The target is a type II toxin-antitoxin system RelE/ParE family toxin from Pseudomonas.

Target sequence: MKVRFRPEAELELTEARDWYAACAPGLGREFLRALDTCLEGVLLYPQAHPLVHGEVRRALFRQFPYSLTFRIETDGILVISCRHYRQKPISRA

Starting minibinder sequence: SYADQVLEIMSFIKEGKYKKAEKAFKKLIKDKKKTQSPEAVRKVKAMFIIDYEGDEELNEMFKKVN

Predicted starting complex, target first:
Amino acid sequence: MKVRFRPEAELELTEARDWYAACAPGLGREFLRALDTCLEGVLLYPQAHPLVHGEVRRALFRQFPYSLTFRIETDGILVISCRHYRQKPISRA
Amino acid sequence: SYADQVLEIMSFIKEGKYKKAEKAFKKLIKDKKKTQSPEAVRKVKAMFIIDYEGDEELNEMFKKVN
Repeated sequence: MKVRFRPEAELELTEARDWYAACAPGLGREFLRALDTCLEGVLLYPQAHPLVHGEVRRALFRQFPYSLTFRIETDGILVISCRHYRQKPISRA
Repeated sequence: SYADQVLEIMSFIKEGKYKKAEKAFKKLIKDKKKTQSPEAVRKVKAMFIIDYEGDEELNEMFKKVN
């Protein structure tokens, strides 16, 4: 099963990794490990991930506040984006 | 490790365990002030502020810890 990335997704992943690497030693590497774990789950059970619009599905990273969006294709998946997962806002005052 | 402590805090936040996240963050900052450069401590503190900027309560907590 193939994994392909849109250019925008590749850029988003690279920027996130580099940002975490600049924040603390080893954190960029941990971000990449979280990406690998997320992709393993997508490849094992692609249809278990909820649709967010159209044929696009979303998978959450386990620890980092990031998610992937992807689409299932005939012989693999296409990763569309890697975006910061919005935290629930605190109650409005 | 440093990264492991950061990941623990992120996990508590994702699980909604904000009191545990606060305790872990305070410990991270206090321990690392003793063993790491001030620049490294400021960078990890800023990382949390930026990553959770949409959550005002968390951001106030991150900003208050010295």

All structures and outcomes described here were predicted by computation, and none was checked by experiment.

## Trial 1: V6F

On a first look at the prediction, V6F seemed to hurt binding. In the starting design, V6 on the binder's first helix rested against target L27. With phenylalanine there, the binder could not be placed reliably on the target, so there were no new contacts to examine. The ring may have been too bulky for a space that accommodated valine. The starting design remained the running best.

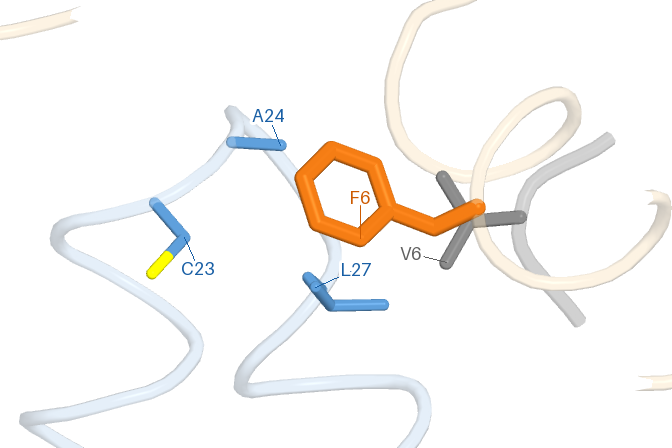
Binder edit V6F, with the old side chain in gray, the new one in orange, and target C23, A24 and L27 in blue. Here and below, any dashes link polar atoms that lie close in one sampled model; the text counts only contacts that most of the models share.

## Trial 2: K14F

For K14F, the predicted verdict was better binding. Both side chains lay against target R62, but the edit replaced a positive charge beside that arginine with an aromatic ring, plausibly a more compatible neighbor. Elsewhere, binder Y18 gained a hydrogen bond to target R86, and binder Y52 exchanged its contact with target Q87 for P65 and R86. The edit was carried forward.

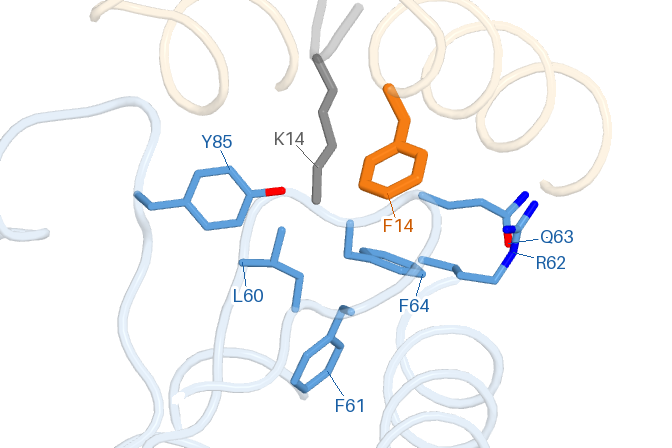
Binder edit K14F beside target F61, R62, Q63 and Y85.

## Trial 3: D55E

The binder was next modified through D55E, and its predicted affinity held steady. D55, in a binder loop, formed a salt bridge with target R86. The longer glutamate preserved the bridge and also leaned against the arginine, while binder E53 lost a hydrogen bond to the backbone of target K88. Gain and loss may have canceled, and the edit was not kept.

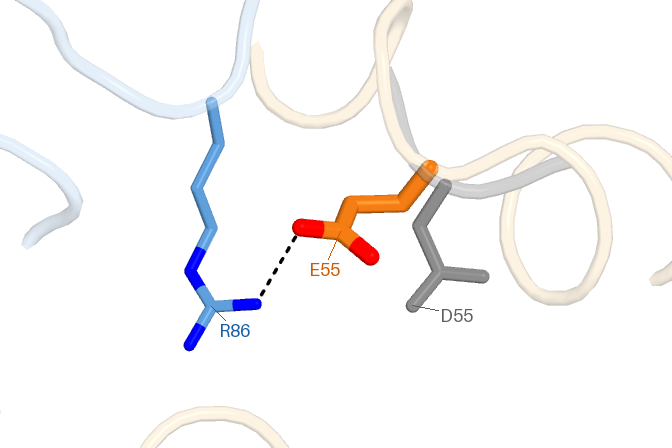
Binder edit D55E beside target R86.

## Trial 4: A3V

The modeled complex suggested that A3V tightened binding relative to the running best. Near the start of the first helix, alanine had only grazed target P25, whereas valine brushed P25, G26, L27 and E30. Binder L7 shifted from target L27 toward Q63, binder F14 reached target L60, and binder M47 met target L27. The larger side chain may have helped the helix settle, since its own contacts were light. A3V joined the running best.

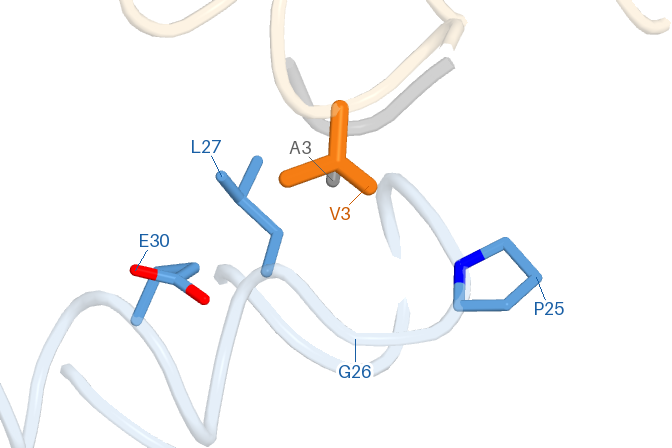
Binder edit A3V near target P25, G26, L27 and E30.

## Trial 5: L7Y

At a glance, the prediction for L7Y pointed to much weaker binding. Binder L7, on the first helix, had sat against target E30, Q63 and F64, with a backbone hydrogen bond to Q63. The tyrosine variant yielded no dependable arrangement of the complex. A large, rigid ring with a polar tip probably fitted this site poorly, and leucine was retained.

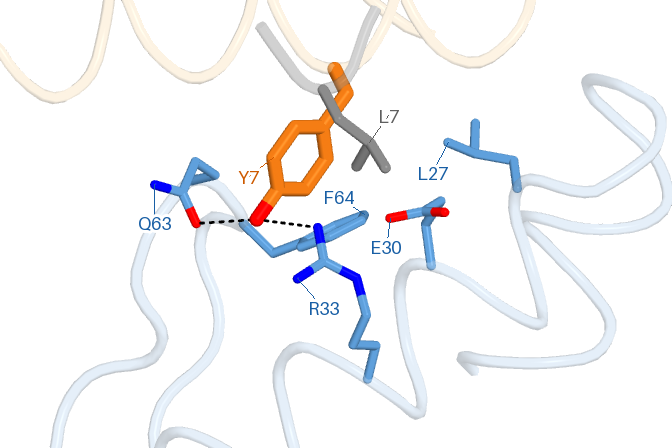
Binder edit L7Y among target L27, E30, R33, Q63 and F64.

## Trial 6: D51N

The computed call on D51N was better binding. On the binder's third helix, asparagine kept the aspartate's contacts with target W19, Y20 and P65, its hydrogen bond to Y20 and its backbone hydrogen bond to H84, but lost the side-chain bond to H84. The binder also shifted: its L7 returned from target Q63 to L27, its F14 left target L60, and its M47 left target L27.

Removing a charge beside aromatic rings could have helped in this design, although the shift made the cause uncertain. The edit was carried forward.

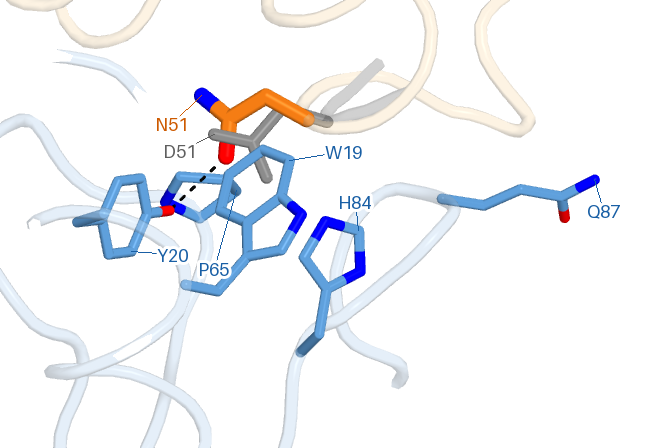
Binder edit D51N beside target W19, Y20, P65 and H84.

## Trial 7: I9V

With I9V as the modification, the binder's expected affinity fell. Neither residue at this first-helix position made lasting contact with the target, yet binder L7 lost its backbone hydrogen bond to target Q63. Valine is smaller and somewhat less favorable in helices, so the effect may have passed through the binder's own structure. The edit was discarded.

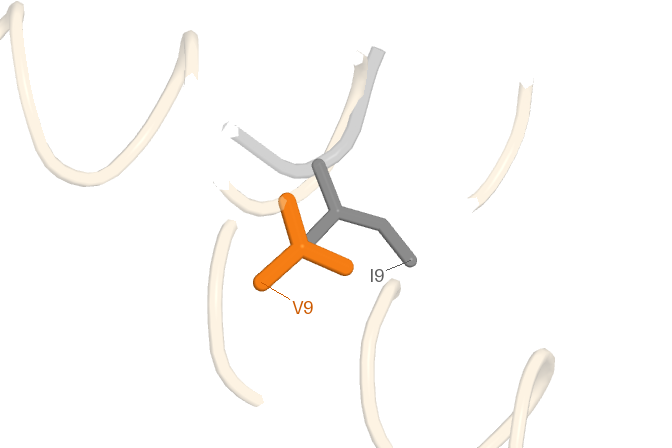
Binder edit I9V, with no target residue close enough to be drawn.

## Trial 8: F14K

According to the modeled complex, F14K greatly loosened binding compared with the running best. The phenylalanine had lain against target R62 and Q63. The restored lysine instead made hydrogen bonds to target Y85 and the backbone of target F61, while binder N51 and Y52 lost their contacts with target W19 and P65, respectively. The new polar bonds apparently could not replace the lost packing. This agreed with trial 2, and F14 stayed.

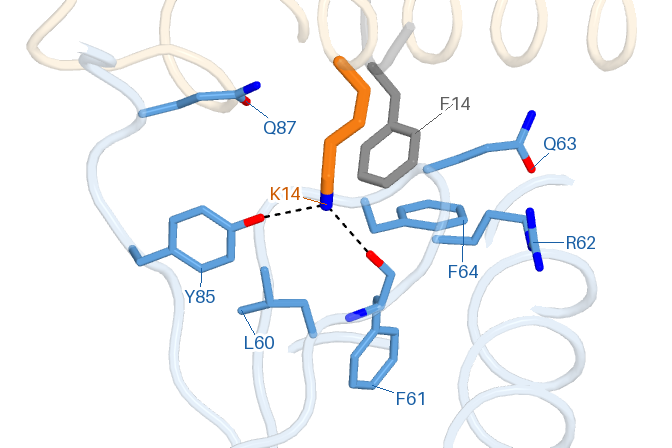
Binder edit F14K near target F61, R62, Q63 and Y85.

## Trial 9: V3R

On a quick reading of the prediction, V3R seemed neutral for binding. Valine had skimmed target A24, P25, L27 and E30, and arginine settled against target G26. That such different side chains performed alike suggested room at this end of the helix. The running best kept valine.

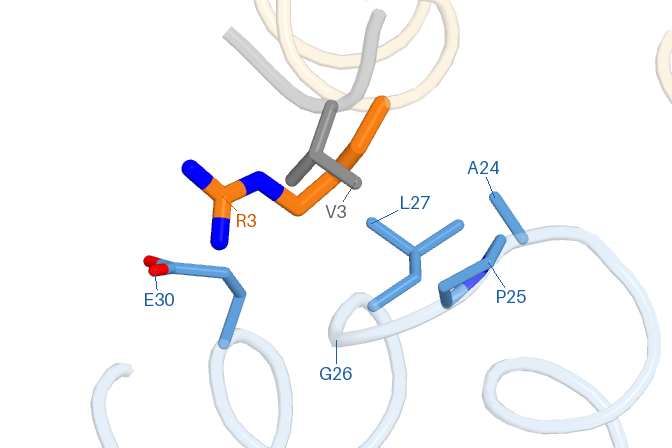
Binder edit V3R near target A24, P25, G26, L27 and E30.

## Trial 10: L7K

For L7K, the predicted verdict was far worse binding. Lysine kept the contact with target E30 and the backbone hydrogen bond to target Q63, and even added a salt bridge to E30. However, it gave up leucine's contacts with target L27 and F64, although binder V3 moved against L27. Together with L7Y, this implied that the site favored a moderately sized nonpolar side chain. The edit was rejected.

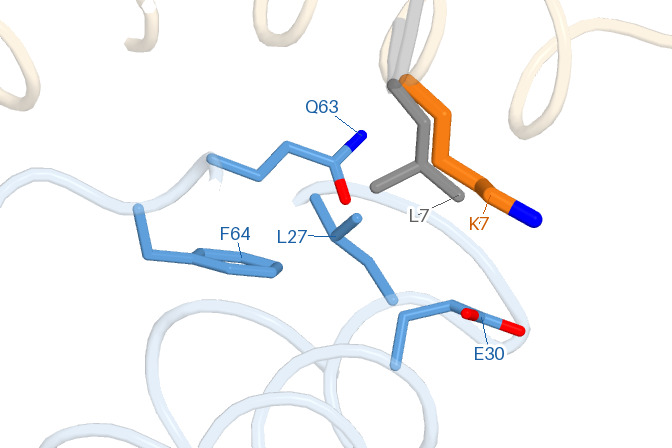
Binder edit L7K among target L27, E30, Q63 and F64.

## Trial 11: Y52I

The binder was then altered through Y52I, and its predicted affinity fell sharply. Y52, on the binder's third helix, had rested on target P65; with isoleucine, the binder's position became uncertain. Aromatic faces often associate favorably with proline rings, an interaction that a branched aliphatic side chain probably could not reproduce. Tyrosine was retained.

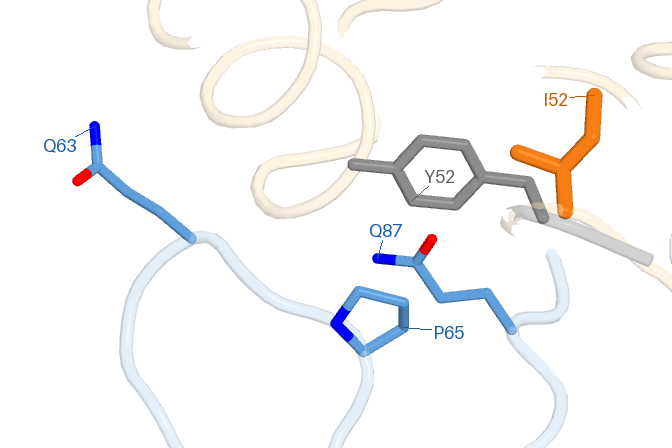
Binder edit Y52I near target Q63, P65 and Q87.

## Trial 12: Y2W

The modeled complex indicated that Y2W made binding much looser than in the running best. At the start of the first helix, tyrosine had leaned on target A24, whereas tryptophan found no stable target contact. The larger ring system may not have fitted in the same orientation, though this small change in contacts hardly explained so large a loss. Y2 stayed in the binder.

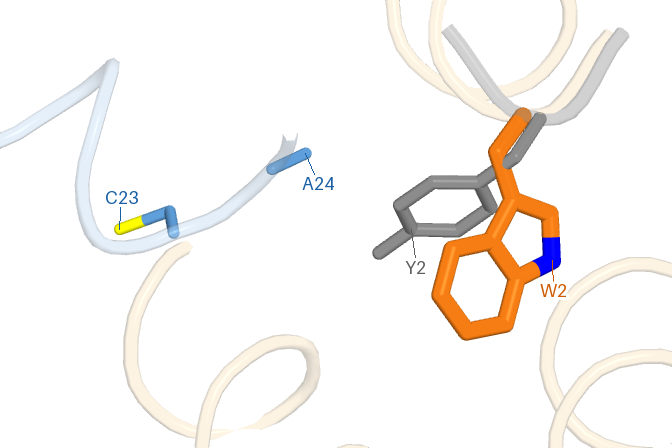
Binder edit Y2W beside target C23 and A24.

## Trial 13: K32M

At first sight of the prediction, K32M seemed to help binding. Neither lysine nor methionine at this position on the second helix touched the target consistently. Elsewhere, binder M47 gained contact with target Y20, and binder L7 lost contact with target L27. An indirect effect on the fold was possible, but the contacts offered no clear explanation. The edit was carried forward.

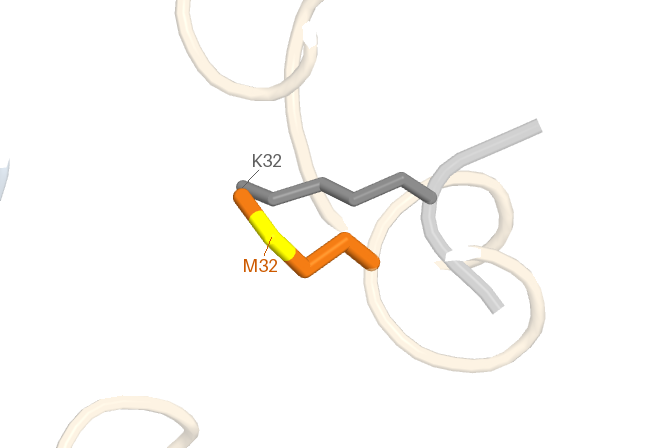
Binder edit K32M, with no target residue near enough to appear.

## Trial 14: V3A

The computed call on V3A was worse binding. Valine's light contacts with target A24, P25, L27 and E30 shrank to a glancing one with P25, although binder Y2 gained target P25 and binder L7 regained target L27. Since valine and arginine had performed alike, position 3 seemed to benefit from more reach than alanine offered. Valine remained.

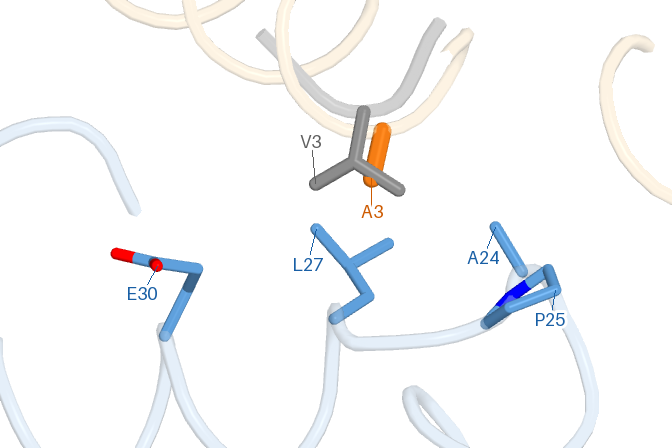
Binder edit V3A near target A24, P25, L27 and E30.

## Trial 15: N51L

When the binder was modified through N51L, its expected affinity held steady. Leucine lost the side-chain hydrogen bond to target Y20 but still lay against Y20 and P65, added contact with W19, and kept the backbone hydrogen bond to H84. Binder M47 also reached target L27. Added nonpolar contact may have offset the missing bond. The running best kept asparagine.

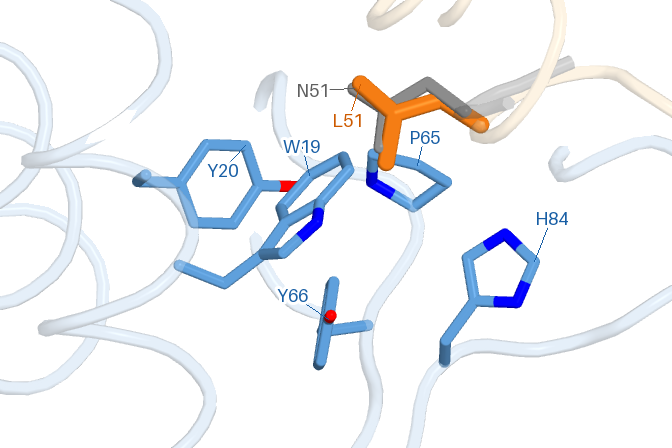
Binder edit N51L beside target W19, Y20, P65 and H84.

## Trial 16: D55L

The modeled complex suggested that D55L tightened binding over the running best. By this stage, binder D55 no longer held its earlier salt bridge to target R86 and had no regular partner on the target. Leucine lay along target Q87, K88 and P89. A proline ring and the methylene groups of glutamine and lysine offer nonpolar surface, which probably suited leucine. The edit was adopted.

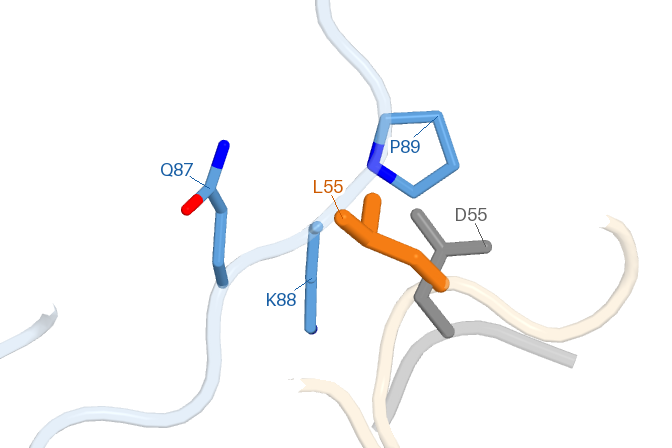
Binder edit D55L beside target Q87, K88 and P89.

## Trial 17: G54T

A brief look at the prediction suggested that G54T was neutral for binding. The loop glycine had only brushed target R86 through P89. Threonine pressed against R86, Q87 and K88 and hydrogen-bonded to the R86 backbone through both its side chain and its own backbone.

Binder N51 gained a hydrogen bond to target H84, and binder Y52 met target R86. However, binder E53 traded its packing and salt bridge with that arginine for a bond between backbones. The loop apparently exchanged interactions of similar worth, and glycine was kept.

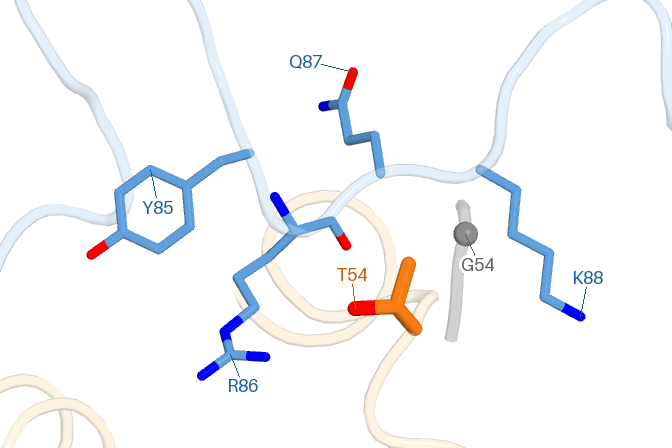
Binder edit G54T near target Y85, R86, Q87 and K88.

## Trial 18: N51D

For N51D, the predicted verdict was no real difference in binding. Aspartate kept asparagine's contacts and restored the side-chain hydrogen bond to target H84. Binder Y52 gained contact with target R86 and binder G54 bonded to its backbone, while binder E53 left that arginine, losing the salt bridge, and met target K88. Asparagine's advantage in trial 6 therefore seemed to depend on the surrounding design, with no general penalty on charge here. The edit was not kept.

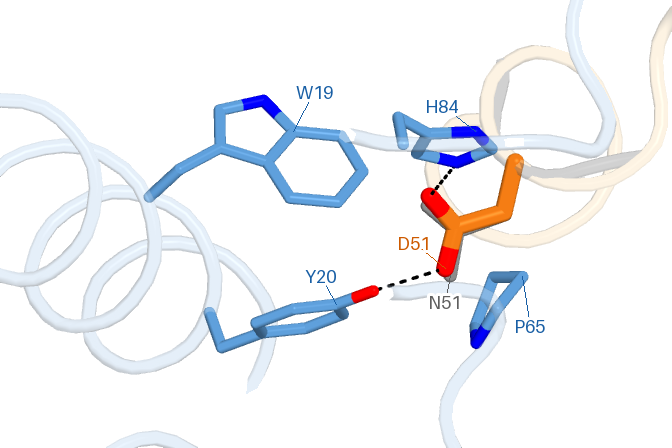
Binder edit N51D beside target W19, Y20, P65 and H84.

## Trial 19: M47W

The binder was changed through M47W, and its predicted affinity dropped steeply. On the third helix, methionine had nestled against target W19, Y20 and C23. Tryptophan kept these neighbors, reached L27 and hydrogen-bonded to the W19 backbone, while binder V3 settled against target A24, P25 and G26.

However, binder S11 lost its hydrogen bond to target Q63, and binder N51 and Y52 lost their packing with target Y20 and P65, respectively. The bulky ring may have gained local contact by displacing other parts of the interface. Methionine was retained.

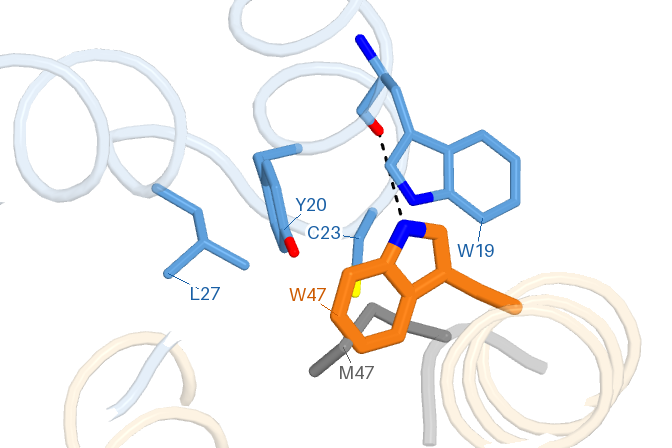
Binder edit M47W among target W19, Y20, C23 and L27.

## The resulting design

The overall best design emerged from trial 16 and carried A3V, K14F, K32M, D51N and D55L. It was predicted to bind far better than the starting design, and its interface was modeled with confidence.

Final sequence: SYVDQVLEIMSFIFEGKYKKAEKAFKKLIKDMKKTQSPEAVRKVKAMFIINYEGLEELNEMFKKVN

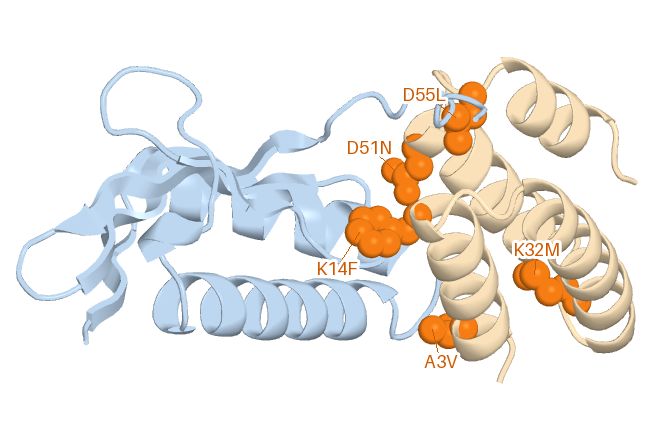
The whole final complex, with the target in pale blue, the binder in pale orange, and side chains that differ from the start as orange spheres.

The predictions favored closely fitted, largely nonpolar contact. On the binder's first helix, this meant tyrosine at position 2 against target A24, compact aliphatic residues at 6 and 7 against target L27 and F64, and phenylalanine at 14 against target R62 and Q63. On the third helix, it meant flexible methionine at 47 against target W19, Y20 and C23, and tyrosine at 52 on target P65. Leucine at binder position 55 extended the interface to target Q87, K88 and P89.

Other binder positions were more permissive. Position 3 accepted valine or arginine, and position 51 accepted asparagine, leucine or, in the later design, aspartate, each preserving the backbone hydrogen bond to target H84. Away from the interface, the predictions preferred isoleucine at binder position 9 and methionine at 32.

The changes to avoid in the binder, according to the predictions, were bulkier aromatic residues at 2, 6, 7 and 47, lysine at 7 or 14, alanine at 3, and isoleucine in place of the ring at 52. Where an edit gave up the packing of binder L7, F14 or Y52 for a new hydrogen bond or salt bridge from the edited residue, predicted binding usually suffered.